Our target is redox-active disulfide protein 2 from Bacteroidales, possibly a single domain of it: MEIKVLGPGCAKCKSTYNVIEKVLKENDIDAKLTKVDDIMEMMNYNIMTSPAVVIDEVVKLKGKVPTESEVKELLGI

Our starting binder is this nanobody: EVQLVESGGGLVQTGDSLRLSCAASGSTSDIYIMAWFRQAPGKQRELVARVRRGRSPDYADFAKVRFTISRDTAKQTVYLQMSSLRPEDTAVYYCAVHTEDYLYWGQGTQVTVSS

Backbone model:
């Protein structure tokens, strides 16, 4: 499982990364979590809003910082 | 919302210099990335240079020696100084600005370098 947090490295992007990381650790989920600030990669997903969350090449969330509960829903737990 | 106005393109000769400008207006206090891209005919758009908040500028390999990106924070304007221009630098040059929430593109400015 690969999870990408897309955005320019702002506070919202860092918060999104941290919430996802916390949920992964608390639930013992083995996933690759990556920050992505590459504009061309964002364009390849057709994403213009940030922060965004991409899981296994599928855009799951755009334009908000998820709660822990929302992250669990995105992960299917 | 951010509006971008690019300027400084044109027709020049091999060896000339040219300075591109991109002025950002509107809600500019949350800009994190300002960048120049280019797209030559029949090619994909490619990064030329970028300035990220709190970091040194990044350059594509072809640009490291001949091009300089700089930012005037008071005017919220990003510049691309291009030196020793070559015919292969011919392209439409695009400004890109990434705010906290959104990615904006300029309409592009044509740079044509004749031999």

We number residues sequentially along each chain, without an antibody scheme. Every structure and outcome here is computed, and none has been confirmed by experiment.

Let's begin with the site. The target offers a loop at G7 to C10, a hydrophobic patch of I39, M40, M42 and M43, exposed backbone at M48 to S50, and the charges of K12 and D37. The binder's CDR1 rests on the loop, CDR2 pairs with D37, and framework residues cover the patch. CDR3 reaches the loop, the patch, the backbone and K12. We build each design on the best so far, which we call the reference.

## Design 1: R52L/D101K

When introduced into this binder, R52L/D101K is predicted to impair binding severely. Binder R52 and D101 form salt bridges with target D37 and K12, respectively. The swaps remove both pairings, but the variant has no reliable pose, and we can't apportion the blame.

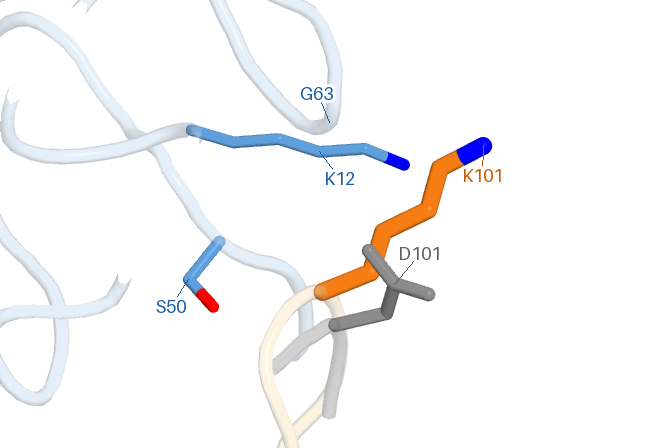
D101K beside target K12 and S50, with the old side chain gray, the new one orange and target residues blue. Only one of the repeated predictions is pictured each time, with dashes for its possible hydrogen bonds; the text counts only contacts that most of the models share.

## Design 2: D101L

Against the reference, D101L loses heavily on predicted affinity. The aspartate pairs with target K12 while its backbone hydrogen-bonds to that of target S50. With leucine, the binder's placement becomes uncertain, plausibly because nothing replaces the negative charge.

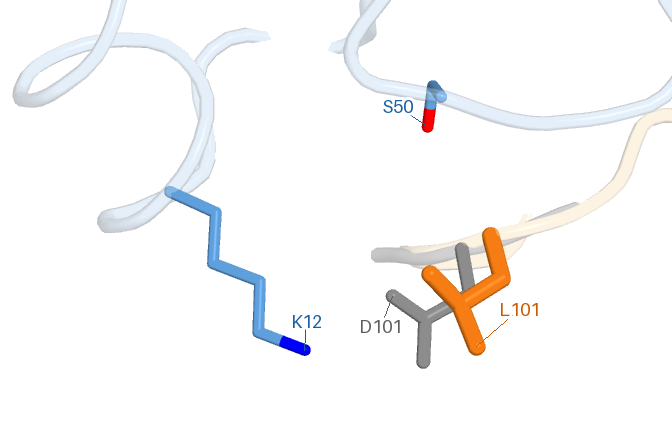
D101L with target K12 and S50.

## Design 3: E100S/L103I

Versus the reference, E100S/L103I is probably the stronger binder. Serine stays against target C10 but gives up glutamate's contact with K12 and backbone hydrogen bond to S50. Isoleucine keeps target I39, M43 and the backbone bond to M48, while trading packing on M48 for M42.

Elsewhere, binder H98 gains contact with target I39 and a hydrogen bond to S50, and binder R50 bonds to the backbone of target D37. The loop may sit better, though we can't credit either swap alone. We carry both forward.

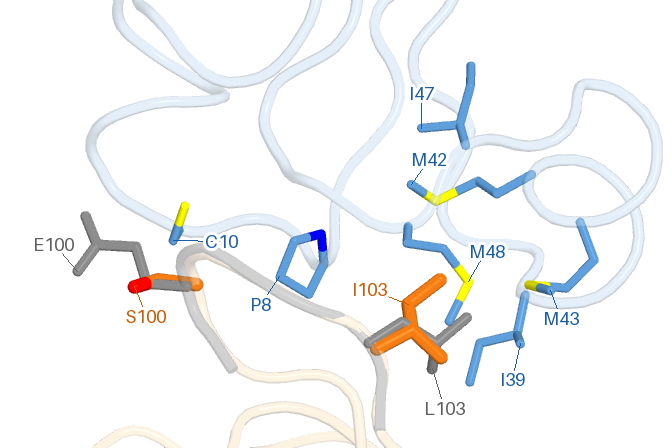
E100S/L103I among target C10, I39, M42, M43 and M48.

## Design 4: H98F/Y102W

Given H98F/Y102W, the variant is expected to fall far short of the reference. Binder H98 touches target G7, P8, I39 and M42 and hydrogen-bonds to S50, while binder Y102 lies against target M48 and T49. Phenylalanine can't make that bond, and tryptophan adds bulk. Without a trustworthy pose, either could be responsible.

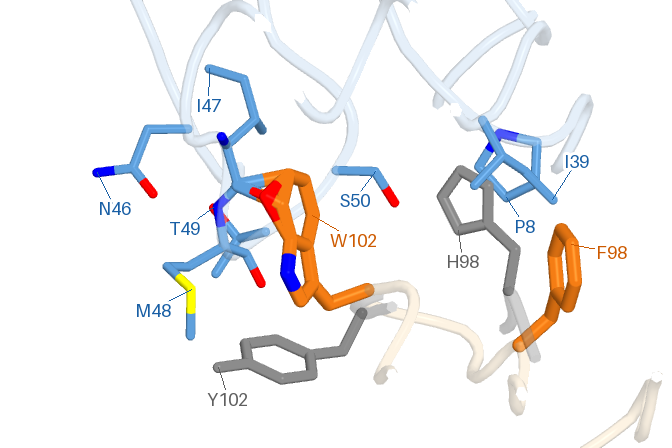
H98F/Y102W near target P8, I39, M48, T49 and S50.

## Design 5: H98S

With H98S, predicted affinity drops sharply. Serine retains only target I39, losing G7, P8, M42 and the bond to S50. Binder S100 picks up a backbone bond to target S50, while binder R50 loses its bond to the target's D37 backbone. So small a side chain probably leaves this space underfilled.

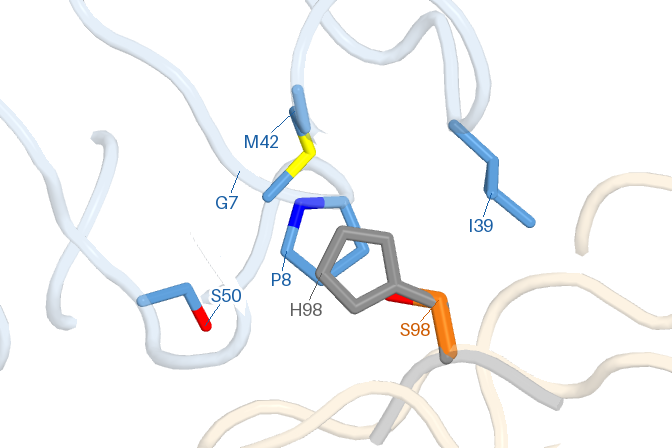
H98S with target G7, P8, I39, M42 and S50.

## Design 6: S100T

In this binder, S100T is predicted to weaken binding greatly. Serine rests against target C10, and threonine adds only a methyl group, yet no dependable pose emerges. Branching near the backbone may be awkward here, but the contacts don't settle it.

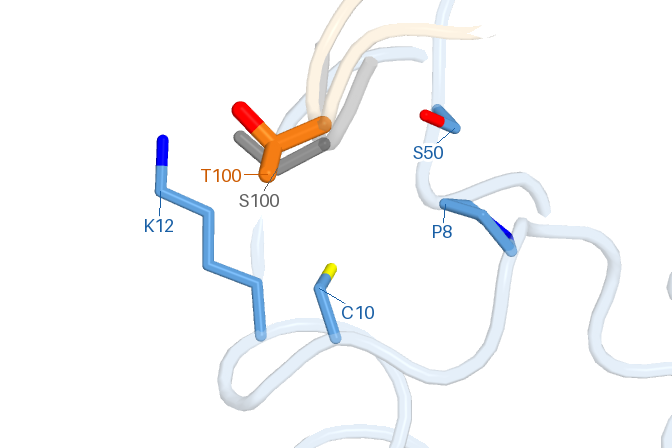
S100T beside target P8, C10, K12 and S50.

## Design 7: S100P

S100P loses to the reference by a wide margin in computed affinity. The pose is too uncertain to tell us whether the contact with target C10 survives. Proline restricts the backbone and removes its amide hydrogen, which may distort CDR3.

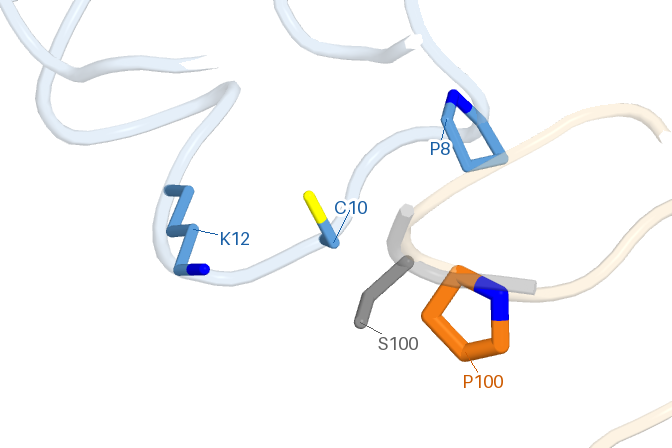
S100P near target P8, C10 and K12.

## Design 8: Y102R

Compared with the reference, Y102R is predicted to be the stronger binder. Arginine lies against target M48 and T49 just as tyrosine does, a reminder that a charged side chain can also pack. Binder R50 loses its bond to the target's D37 backbone, so the contacts don't explain the gain. Y102R joins the reference.

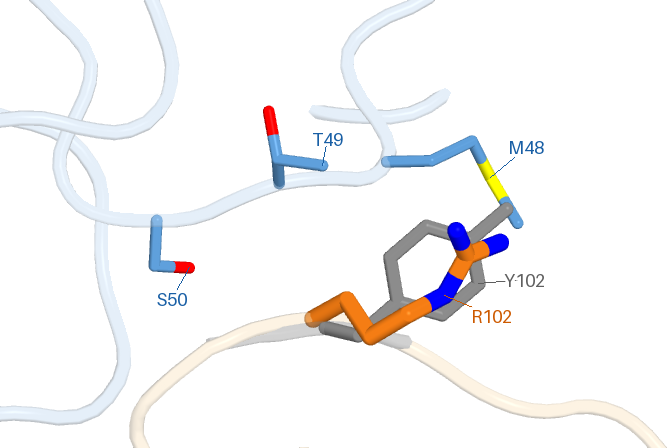
Y102R alongside target M48, T49 and S50.

## Design 9: S100N/D101L

With S100N/D101L, we expect binding far below the reference. Asparagine still touches target C10, and leucine keeps the backbone bond to target S50, but the salt bridge to K12 disappears. That loss is a likely cause, since D101L also fares badly alone. Asparagine's own effect remains unknown.

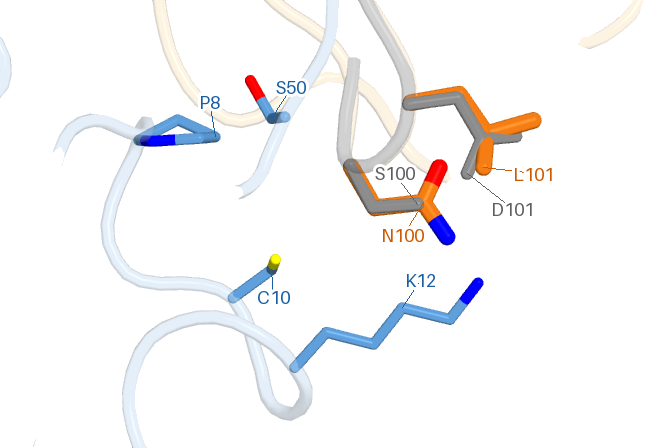
S100N/D101L with target P8, C10, K12 and S50.

## Design 10: R102I

The R102I variant's modelled affinity falls steeply. Arginine's packing against target M48 and T49 gives way to an unreliable pose. Hydrophobicity alone seems insufficient, and isoleucine may lack the reach of arginine or tyrosine.

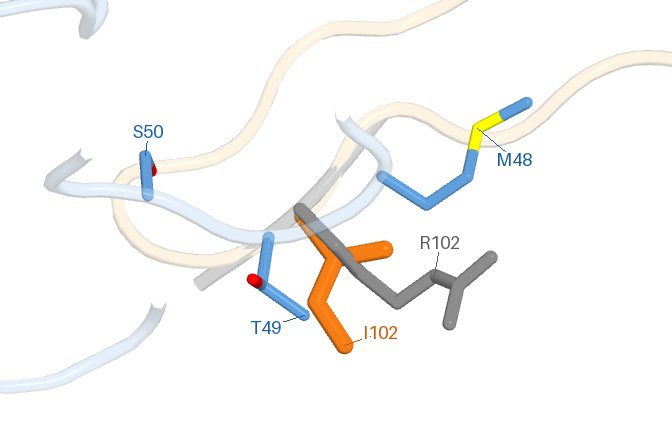
R102I beside target M48, T49 and S50.

## Design 11: H98F/S100M

Introducing H98F/S100M is predicted to damage binding badly. In the reference, histidine touches target G7, P8 and M42 and bonds to S50, while serine touches C10. The variant can't be placed with confidence, so we can't separate a missing hydrogen bond from crowding by methionine.

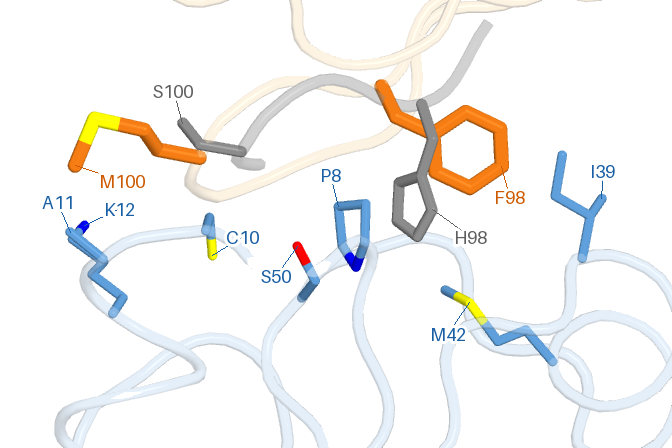
H98F/S100M among target P8, C10, K12, M42 and S50.

## Design 12: I103S

Against the reference, I103S loses decisively on predicted affinity. Isoleucine nestles against target I39 and M42, with a backbone bond to M48. Serine yields no convincing pose, suggesting that this patch needs a substantial hydrophobic partner.

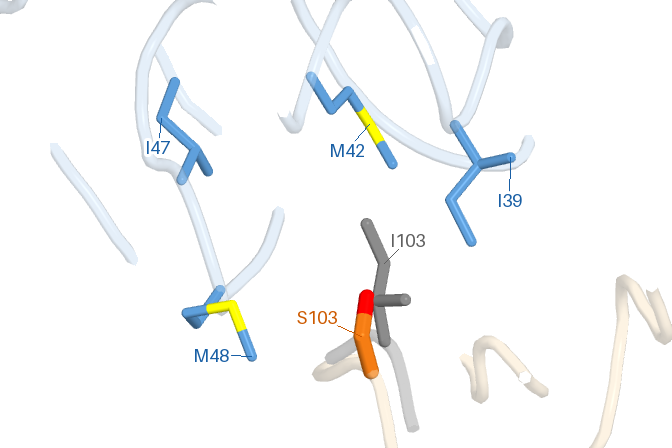
I103S near target I39, M42 and M48.

## Design 13: R50K/D101F

Versus the reference, R50K/D101F is expected to be much the weaker binder. Lysine only grazes target D37, where arginine makes a salt bridge. Phenylalanine keeps the backbone bond to target S50 but can't pair with K12, and binder R102 slips off target M48. Both lost salt bridges may contribute.

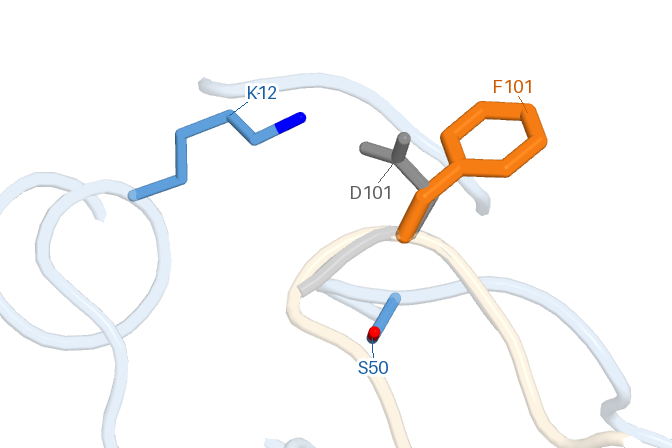
D101F with target K12 and S50.

## Design 14: H98W

Given H98W, the variant is expected to surpass the reference in binding. Tryptophan keeps histidine's contacts with target G7, P8 and M42 and the hydrogen bond to S50, then adds packing against D37, D38, I39 and S50. Its larger ring probably fills the space better while still offering an NH donor.

Around it, binder R45 reaches target M43, binder R50 regains the target's D37 backbone, and binder S100 makes a backbone bond to target K12. We keep H98W.

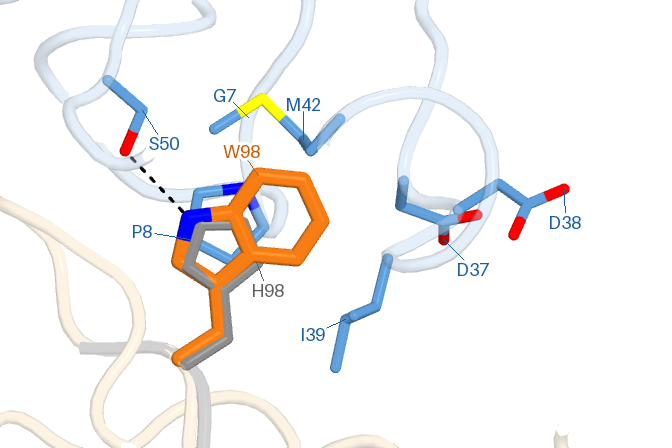
H98W among target G7, P8, D37, D38, I39, M42 and S50.

## Design 15: D101R

With D101R, predicted affinity decreases. The backbone bond to target S50 survives, but a positive charge now sits beside target K12, probably turning attraction into repulsion. Binder S100 shifts its backbone bond from target K12 to S50, and binder R45 leaves target M43.

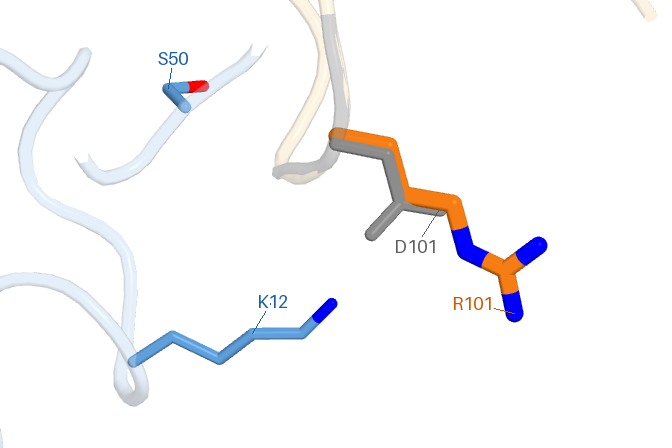
D101R beside target K12 and S50.

## Design 16: R52K

When introduced here, R52K has essentially no predicted effect on binding. Lysine preserves the salt bridge with target D37, suggesting that positive charge is what matters at this position. The reference keeps R52.

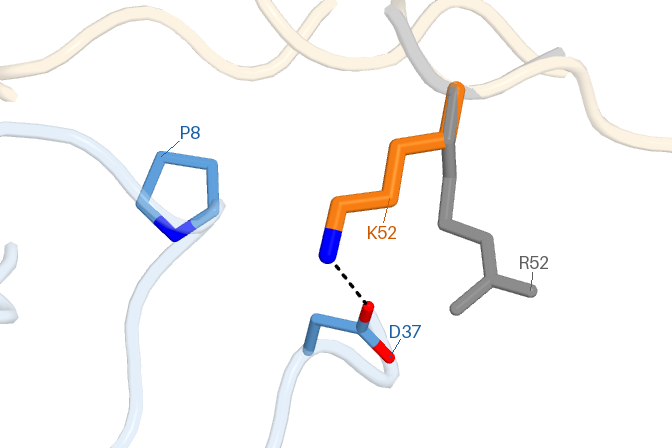
R52K near target P8 and D37.

## Design 17: W98M

Against the reference, W98M loses on computed affinity. Methionine retains target G7, P8, I39 and M42, but gives up D37, D38 and S50, including the hydrogen bond. Binder I33 gains contact with target D37, while binder Y32, R45 and R50 lose their links to target G9, M43 and the D37 backbone, respectively. A flexible hydrophobic chain seems to do only part of tryptophan's job.

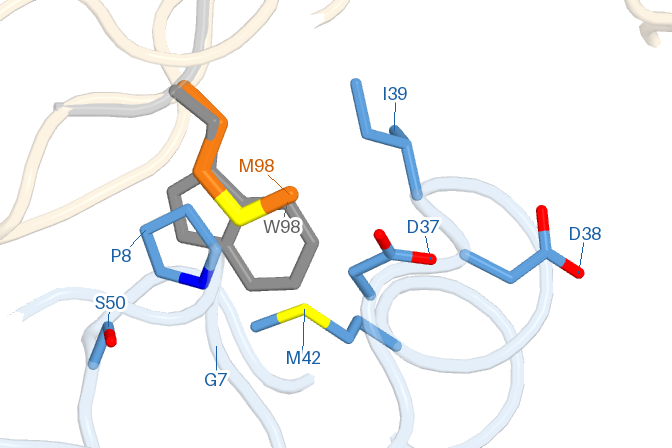
W98M among target G7, P8, D37, D38, I39, M42 and S50.

## What this target wants

Our best design carries H98W/E100S/Y102R/L103I and is predicted to bind far better than the start, with a confidently modelled interface: EVQLVESGGGLVQTGDSLRLSCAASGSTSDIYIMAWFRQAPGKQRELVARVRRGRSPDYADFAKVRFTISRDTAKQTVYLQMSSLRPEDTAVYYCAVWTSDRIYWGQGTQVTVSS

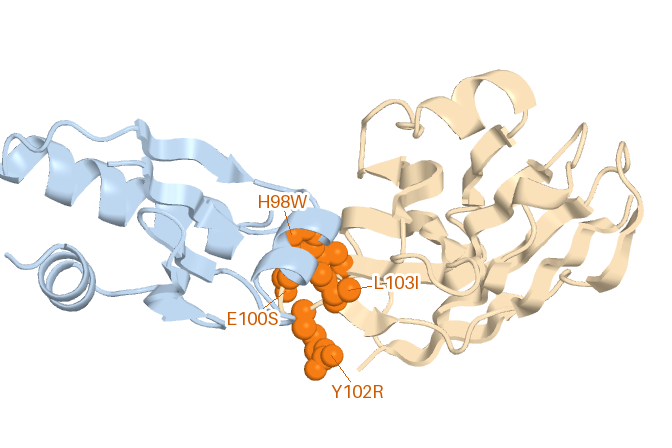
The final complex, with the target pale blue, the binder pale orange and the side chains changed by H98W/E100S/Y102R/L103I as orange spheres.

The predictions favor a CDR3 that pairs its backbone with target M48 and S50 and fills the space alongside. At binder position 98, they prefer tryptophan, a large ring that can hydrogen-bond, over histidine, methionine or serine. At 101, they favor aspartate facing target K12, so avoid hydrophobic or positive replacements. At 102, arginine beats tyrosine, and isoleucine does poorly.

Serine at binder position 100 and isoleucine at 103 are favored as a pair. Avoid threonine or proline at 100, and keep 103 hydrophobic against target I39 and M42.

Beyond CDR3, the predictions favor positive charges at binder positions 50 and 52 facing target D37, with lysine acceptable at 52. Binder Y32 and I33 cover the target's P8 loop, and binder F37 and W105 cover its hydrophobic patch, though no swap tests those positions.